Student: How does an antibody grip a surface that is greasy in one spot and charged in the next? The target is a RelE/ParE family toxin from a Chloroflexota bacterium, the toxin half of a bacterial toxin-antitoxin pair, and the binder is an antibody Fv with a VH and a VL chain.
Target sequence: MKPLIRFRVEARLDIQEAYDWYEERLQGIGDRFLAAVDQCIDRVAANPSGFPTVYADVRRALLQRFPYSVLYRVEGDFITVLGCFHGRRDPRTSEERR
Starting design, VH then VL: VH: QVQLQESGAEVMKPGASVKISCKATGYITIFSTIEWVKQRPGHGLEWIGEINLKYGNTYYNEKFKGKATFTADTSSNTAYMQLSSLTSEDSAVYYCAREELLNIYWGQGTTLTVSS VL: DIELTQSPATLSVTPGDSVSLSCRASQSVDKYFHWYQQKSHESPRLLIKYANMLDSGIPSRFSGSGSGTDFTLSINSVETEDFGMYFCQQVHEIQFTFGGGTKLEIK

Tutor: The site mixes both characters closely. On the target, strand residues Leu4, Ile5 and Phe7 and helix residues Val9, Leu13, Ile15, Leu34 and Ile41 offer nonpolar surface, while Arg6, Arg12, Asp38 and Asp42 sit among them with full charges. A binder has to cover the first group without stranding the second. In the starting design, VH Lys54 forms salt bridges with target Asp38 and Asp42, and VH Leu101 and Leu102 lie along the helix around Arg12 and Gln16. Numbering runs sequentially along each chain. The structures are computed models, and every verdict on binding is read from a predicted interface, not from an experiment.

Student: Trial 1 is VH N57D, in CDR-H2. Asn57 rests against target Leu4. Is the mutation likely to be harmful to binding?

Tutor: No, it is likely neutral, so the working design keeps Asn57. Asp57 has no steady contact with the target, and Tyr59 loses its touch on Phe78. A charged side chain gains little beside a leucine, but the contact it gives up seems to be worth little too.

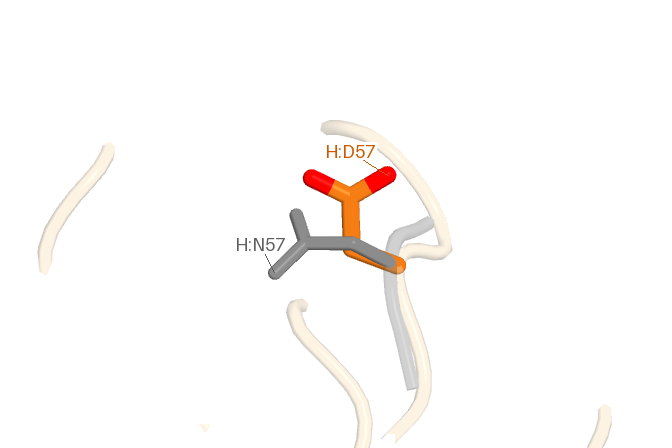
Close-up of VH N57D, with the old side chain in gray and the new one in orange; no target residue, which would be blue, is close enough to be drawn. Throughout, dashed lines are the polar contacts of just the one model drawn; some don't hold up in repeat predictions, and the text doesn't count them.

Student: Trial 2 is VH Y59D, also in CDR-H2. Tyr59 lies against target Phe78. Does the variant lose affinity for the target?

Tutor: No, affinity is predicted to be preserved, though there is no gain to carry forward. Asp59 touches nothing steadily, and VH Glu100 loses a backbone hydrogen bond to Arg12. The aromatic contact with Phe78 is probably a minor one in this design.

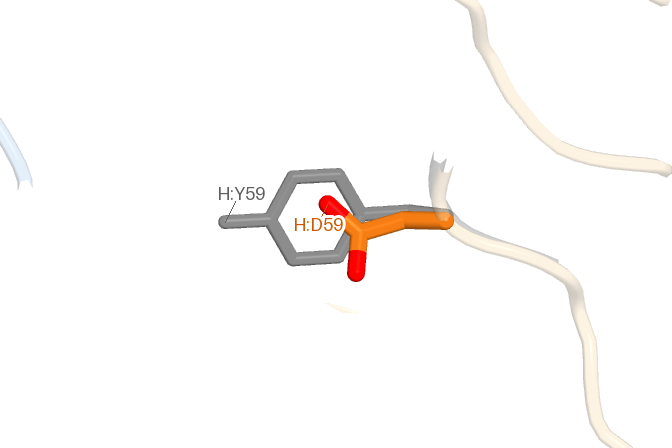
Close-up of VH Y59D, with no target residue near enough to be drawn.

Student: Trial 3 is VH I30P, in CDR-H1. Ile30 touches target Phe7 and Asp38. Does it hurt the binder's binding?

Tutor: No, predicted binding is essentially unchanged, and Ile30 stays. Pro30 keeps Asp38 but gives up Phe7, and Leu101 loses its contacts with Arg12 and Gln16. Those losses would suggest a penalty, so the contacts don't explain the even result.

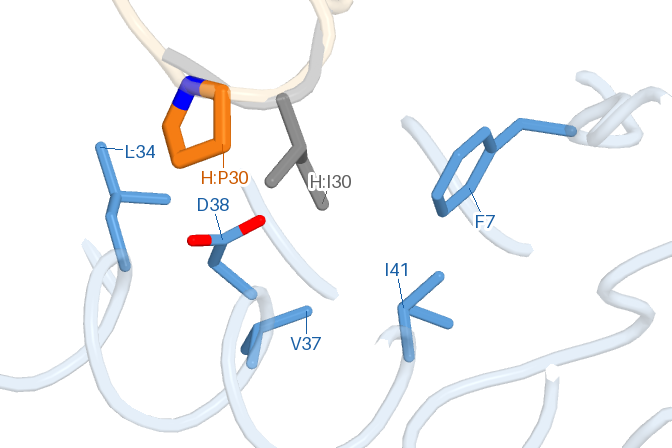
Close-up of VH I30P, with target Phe7, Leu34, Val37, Asp38 and Ile41.

Student: Trial 4 is VH I30V, at the same place, where Ile30 touches Phe7 and Asp38. What is it likely to do to binding?

Tutor: It is likely to enhance it, so Val30 enters the working design. Val30 meets Phe7 and Ile41, and its backbone hydrogen-bonds to Asp38. Valine is slightly smaller yet still nonpolar, which may let the loop satisfy both the greasy and the charged neighbor. Elsewhere, VH Tyr55 now reaches Lys2.

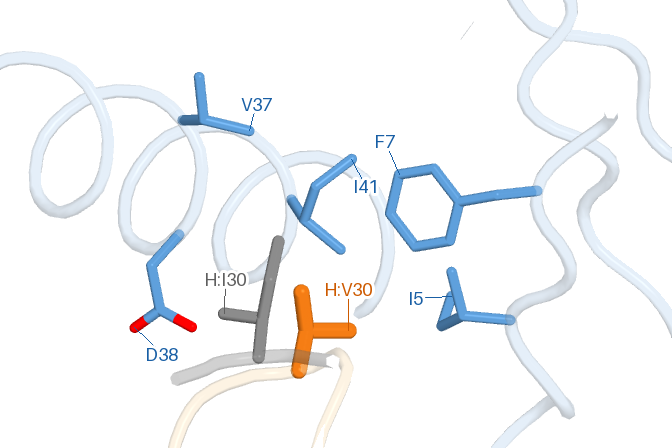
Close-up of VH I30V, with target Ile5, Phe7, Val37, Asp38 and Ile41.

Student: Trial 5 combines four VH mutations: N57S and T58A in CDR-H2, E100D and L102V in CDR-H3. In the working design Asn57 hydrogen-bonds to the backbone of Lys2, Thr58 touches nothing steadily, Glu100 makes a backbone hydrogen bond to Arg12, and Leu102 covers Arg12, Leu13 and Gln16. Is the set likely to be harmful?

Tutor: Yes, it is likely harmful, and none of it is kept. Ser57 does well locally, touching Leu4 and hydrogen-bonding to the backbone of Ile5, while Ala58 stays idle. But Asp100 hardly meets Arg12, and Val102 reaches only Gln16. The shorter side chain at 102 may cover less of the helix, though the whole pose shifts and the four effects can't be separated.

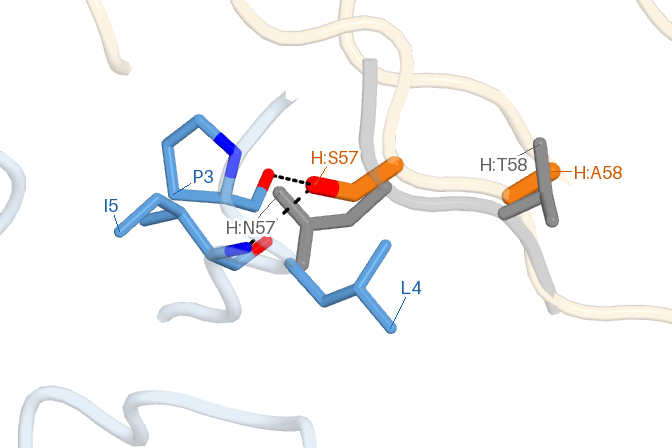
Close-up of VH N57S and T58A, with target Pro3, Leu4 and Ile5.

Student: Trial 6 joins VH F31A, Y55D and L102Q with VL D30E. Phe31 lies on Phe7 and Ile15; Tyr55 touches Lys2 and Ile5 and hydrogen-bonds to Asp42; Leu102 covers Arg12, Leu13 and Gln16; VL Asp30 only grazes Arg8. Does this variant lose affinity?

Tutor: Yes, a large loss of affinity is predicted, and the working design stands. The model finds no placement it can trust, so there are no new contacts to read. Three of the changes remove nonpolar or aromatic surface, which probably matters, but no single one can be blamed.

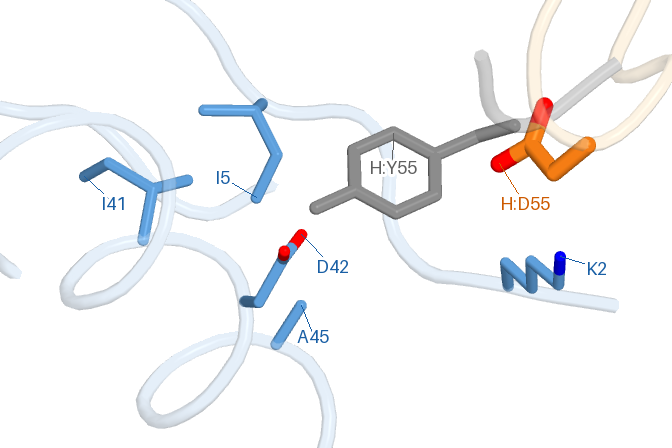
Close-up of VH Y55D, laid onto the earlier design's pose, with target Lys2, Ile5, Ile41, Asp42 and Ala45.

Student: Trial 7 is another VH group: V30S and F31L in CDR-H1, N57S in CDR-H2 and E99L in CDR-H3. Val30 touches Phe7 and Ile41, with a backbone hydrogen bond to Asp38; Phe31 lies on Phe7 and Ile15; Asn57 hydrogen-bonds to the backbone of Lys2; Glu99 forms a salt bridge with Arg12. Does the group hurt binding?

Tutor: No, it is predicted to help, and all four are carried forward. Ser30 adds a side-chain hydrogen bond to Asp38. Leu31 spans Phe7, Arg12 and Ile15, Ser57 touches Leu4 and hydrogen-bonds to the backbone of Ile5, and Leu99 rests on Arg12 in place of the salt bridge. The pose shifts too, bringing Leu101 to Tyr19 and Leu34. Broader nonpolar cover may be the reason, but the credit belongs to the group.

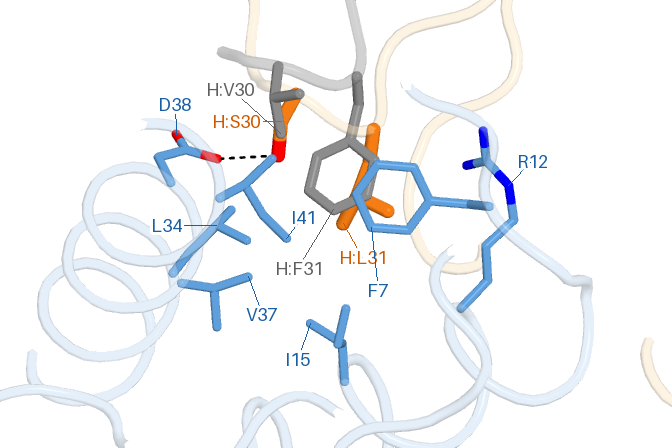
Close-up of VH V30S and F31L, with target Phe7, Arg12, Ile15, Leu34, Val37, Asp38 and Ile41.

Student: Trial 8 is VH L99P, in CDR-H3, where Leu99 rests on Arg12. What is it likely to do to binding?

Tutor: It is likely to diminish it, so Leu99 stays. Pro99 has no steady contact with the target, and neighboring Leu101 loses Ile15. Proline is smaller and more rigid than leucine, which may disturb the loop as well as uncover Arg12.

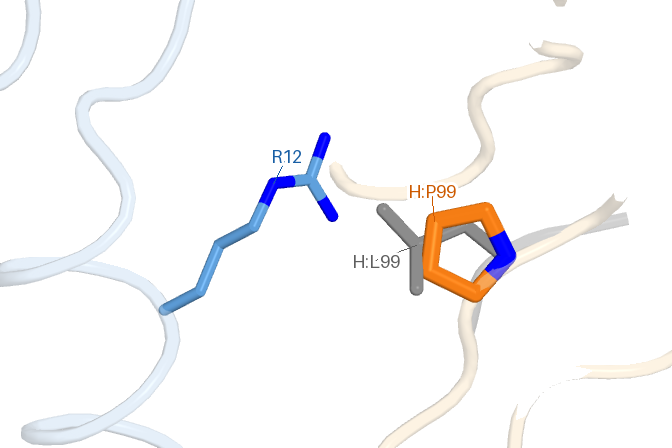
Close-up of VH L99P, with target Arg12.

Student: Trial 9 is VH S30A, in CDR-H1. Ser30 touches Phe7 and hydrogen-bonds to Asp38 through both backbone and side chain. Is losing the hydroxyl likely to be harmful?

Tutor: No, it is likely neutral, and Ser30 remains. Ala30 keeps Phe7 and the backbone hydrogen bond, and it picks up Ile41. A polar contact is traded for a nonpolar one, and the two seem to balance.

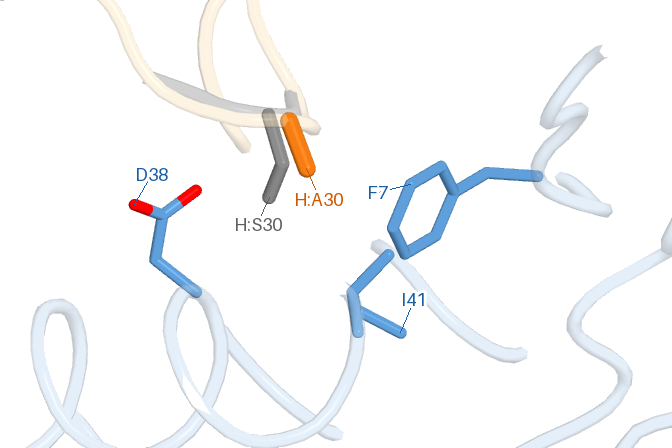
Close-up of VH S30A, with target Phe7, Asp38 and Ile41.

Student: Trial 10 combines VH L31V, L101P and L102F with VL Y32R. Leu31 touches Phe7, Arg12 and Ile15 and has a backbone hydrogen bond to Arg12; Leu101 covers Ile15, Gln16, Tyr19 and Leu34; Leu102 meets Gln16; VL Tyr32, in CDR-L1, lies on Val9, Glu10 and Leu13. Does the variant lose affinity?

Tutor: Yes, much affinity is predicted to be lost, and nothing is kept. Val31 holds only Phe7, Pro101 only Tyr19 and Leu34, and Phe102 moves to Tyr19 and Asp20. VL Arg32 gains a salt bridge with Glu17 but keeps only Leu13 of its old contacts. The new charge pairing apparently can't repay the lost nonpolar cover, though the mutations aren't tested separately.

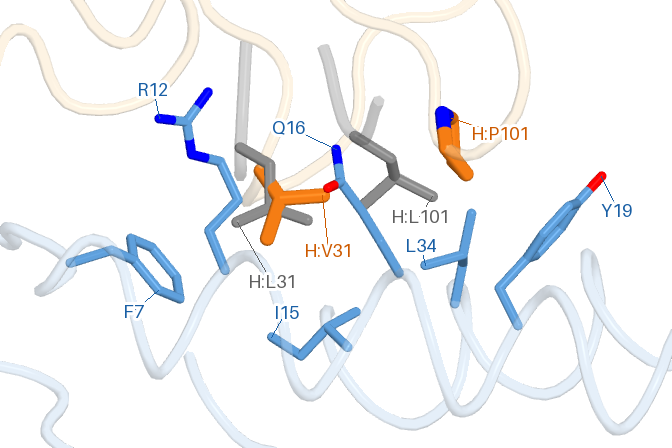
Close-up of VH L101P and L31V, with target Phe7, Arg12, Ile15, Gln16, Tyr19 and Leu34.

Student: Trial 11 is VH Y59M, in CDR-H2. Tyr59 now lies against Arg6. Does it hurt binding?

Tutor: No, predicted binding is essentially unchanged, and Tyr59 stays. Met59 rests on the same arginine. Both side chains are large and mostly nonpolar, so either can probably cover it.

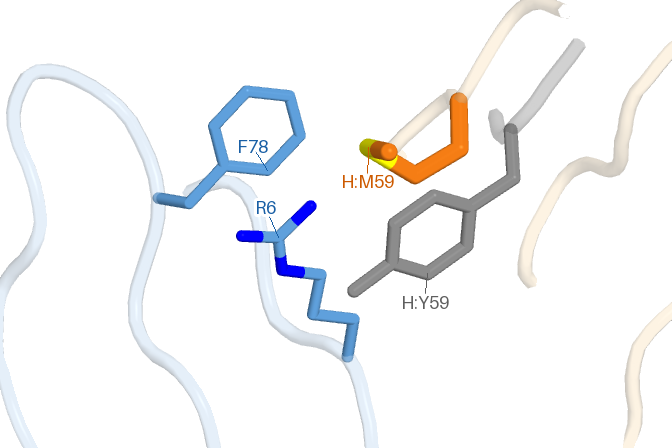
Close-up of VH Y59M, with target Arg6 and Phe78.

Student: Trial 12 is VH S57N, which restores the starting residue in the new setting. Ser57 touches Leu4 and hydrogen-bonds to the backbone of Ile5. What is it likely to do?

Tutor: It is likely to diminish binding, so Ser57 stays. Asn57 keeps both of those contacts, so they don't explain the drop. The visible loss is at a distance, where Leu101 leaves Tyr19. The larger side chain may crowd the loop, but that is a tentative reading.

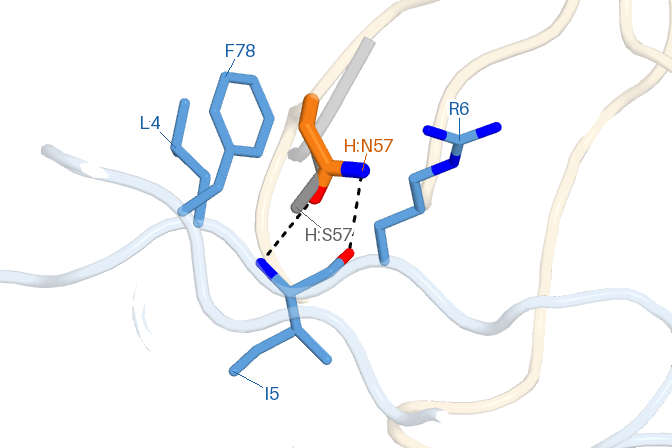
Close-up of VH S57N, with target Leu4, Ile5, Arg6 and Phe78.

Student: Trial 13 is VH S57V, where Ser57 has the same two contacts. Is it likely to be harmful?

Tutor: Yes, it is likely harmful, and Ser57 stays again. Val57 touches Leu4, Ile5 and Phe78, which is more nonpolar contact than before, but it can't make the side-chain hydrogen bond to the backbone of Ile5. That lost polar partner is a reasonable suspect.

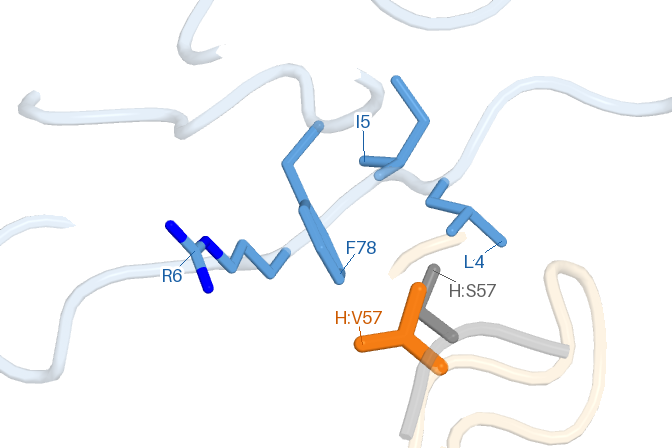
Close-up of VH S57V, with target Leu4, Ile5, Arg6 and Phe78.

Student: Trial 14 is VH Y55V, in CDR-H2. Tyr55 touches Ile5 and Ile41 and hydrogen-bonds to Asp42. Does the variant lose affinity?

Tutor: Yes, affinity is predicted to be lost, so Tyr55 stays. Val55 holds only Ile5. Valine is smaller and has no hydroxyl, which likely leaves both Ile41 and Asp42 without a partner here.

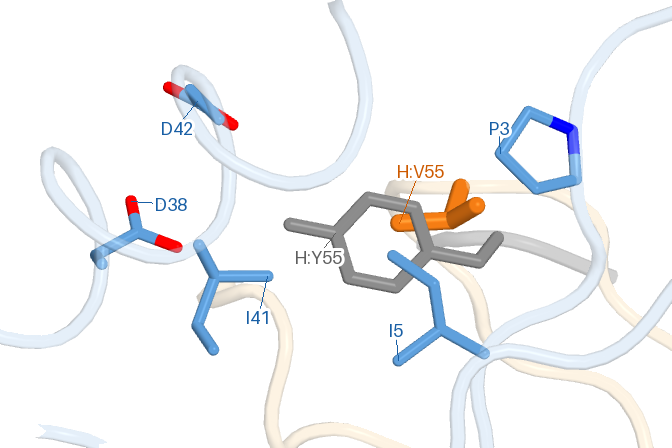
Close-up of VH Y55V, with target Pro3, Ile5, Asp38, Ile41 and Asp42.

Student: Trial 15 makes four VH changes: S30P, L31I, S57D and L101I. Ser30 holds Phe7 and Asp38; Leu31 holds Phe7, Arg12 and Ile15; Ser57 holds Leu4 and Ile5; Leu101 covers Ile15, Gln16, Tyr19 and Leu34. Does the set hurt binding?

Tutor: Yes, it is predicted to hurt, and none is carried forward. Pro30 keeps only Asp38, Ile31 loses its backbone hydrogen bond to Arg12, Asp57 turns to Arg6, and Ile101 is left with Gln16 alone. The pose shifts, and Lys54 loses its salt bridge with Asp42. Reduced nonpolar cover at 101 probably contributes, but the shares can't be divided.

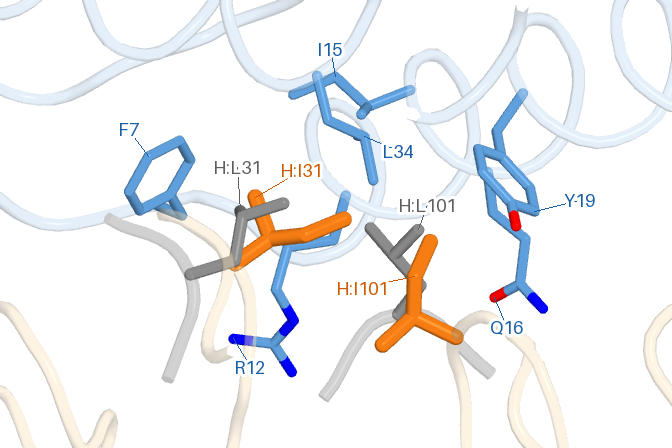
Close-up of VH L31I and L101I, with target Phe7, Arg12, Ile15, Gln16, Tyr19 and Leu34.

Student: Trial 16 is VH L31D, Y55K, Y59S and L102Q. Leu31 and Tyr55 have the contacts already described, Tyr59 lies on Arg6, and Leu102 on Gln16. What is the set likely to do?

Tutor: It is likely to diminish binding severely, and the working design is unchanged. Again the model settles on no reliable pose, so new contacts can't be described. All four replacements are more polar than what they replace, which suits the nonpolar patches poorly, but the culprit isn't isolated.

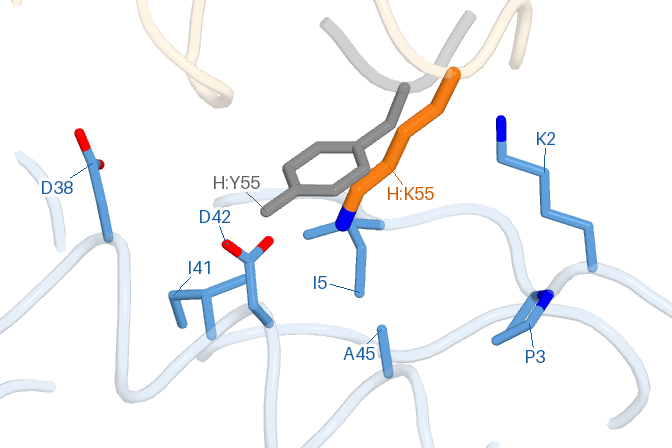
Close-up of VH Y55K, laid onto the earlier design's pose, with target Lys2, Pro3, Ile5, Asp38, Ile41, Asp42 and Ala45.

Student: Trial 17 moves to the light chain: VL K31G, in CDR-L1. Lys31 lies against Leu13. Is it likely to be harmful?

Tutor: Yes, it is likely harmful, so VL Lys31 stays. Gly31 makes no steady contact, and VH Leu101 loses Tyr19. Glycine has no side chain to cover Leu13, which probably explains part of the drop.

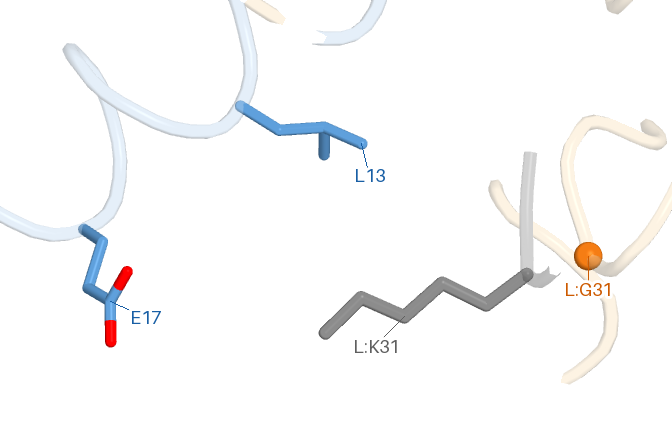
Close-up of VL K31G, with target Leu13 and Glu17.

Student: Trial 18 is VH N52Y, in CDR-H2. Asn52 has no steady contact with the target. Does the variant lose affinity?

Tutor: No, it is predicted to gain affinity, and Tyr52 joins the working design. It lies across Arg6 and Phe7 and hydrogen-bonds to Arg12 and to the backbone of Phe7. A large aromatic ring with a hydroxyl likely suits a spot where greasy and polar groups meet.

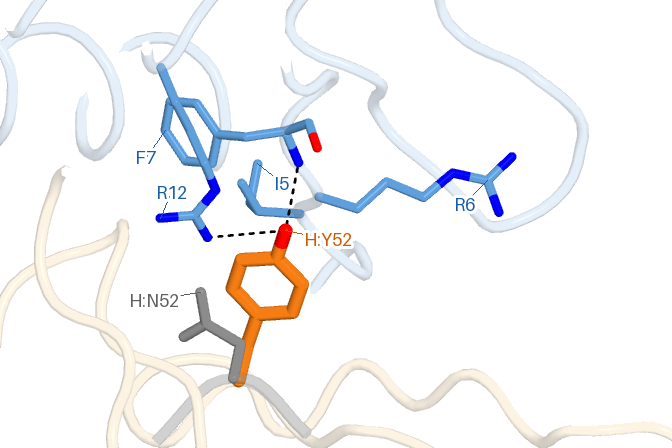
Close-up of VH N52Y, with target Ile5, Arg6, Phe7 and Arg12.

Student: Which design comes out on top, and how far has it come?

Tutor: The last one, with Tyr52. It differs from the start by I30S, F31L, N52Y, N57S and E99L, all in VH, and it is predicted to bind far better than the starting design.
Final design, VH then VL: VH: QVQLQESGAEVMKPGASVKISCKATGYITSLSTIEWVKQRPGHGLEWIGEIYLKYGSTYYNEKFKGKATFTADTSSNTAYMQLSSLTSEDSAVYYCARLELLNIYWGQGTTLTVSS VL: DIELTQSPATLSVTPGDSVSLSCRASQSVDKYFHWYQQKSHESPRLLIKYANMLDSGIPSRFSGSGSGTDFTLSINSVETEDFGMYFCQQVHEIQFTFGGGTKLEIK

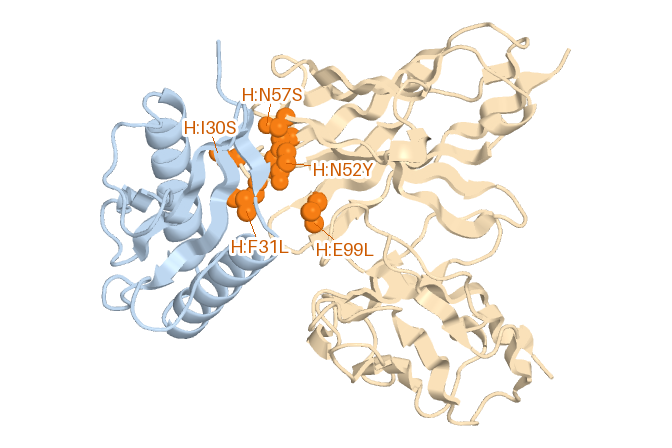
The whole final complex, with the target in pale blue, the binder in pale orange and the side chains that differ from the start as orange spheres.

Student: So what does this target want from a binder?

Tutor: The predictions favor side chains that do two jobs. In CDR-H2, VH 52 and 55 want tyrosine, which covers nonpolar surface and also hydrogen-bonds. Valine at 55 is worse on its own, and aspartate and lysine there appear only in groups that fail badly. VH 57 wants serine in the improved design, since asparagine and valine each do worse alone. Lys54, never changed, pairs with Asp38 and Asp42 and looks worth keeping.

In CDR-H3, leucine at 99 beats proline, though its advantage over glutamate rests on a group. Leucines at 31, 101 and 102 cover much of the helix, but their replacements are tested only in groups, so that advice is softer. On the light chain, Lys31 earns its place over glycine, and Tyr32 is probably best left alone. VH 30 and 59 are more forgiving: serine and alanine come out even at 30, as do tyrosine and methionine at 59. Above all, the predictions warn against trading broad nonpolar cover for polar or shortened side chains, especially several at once.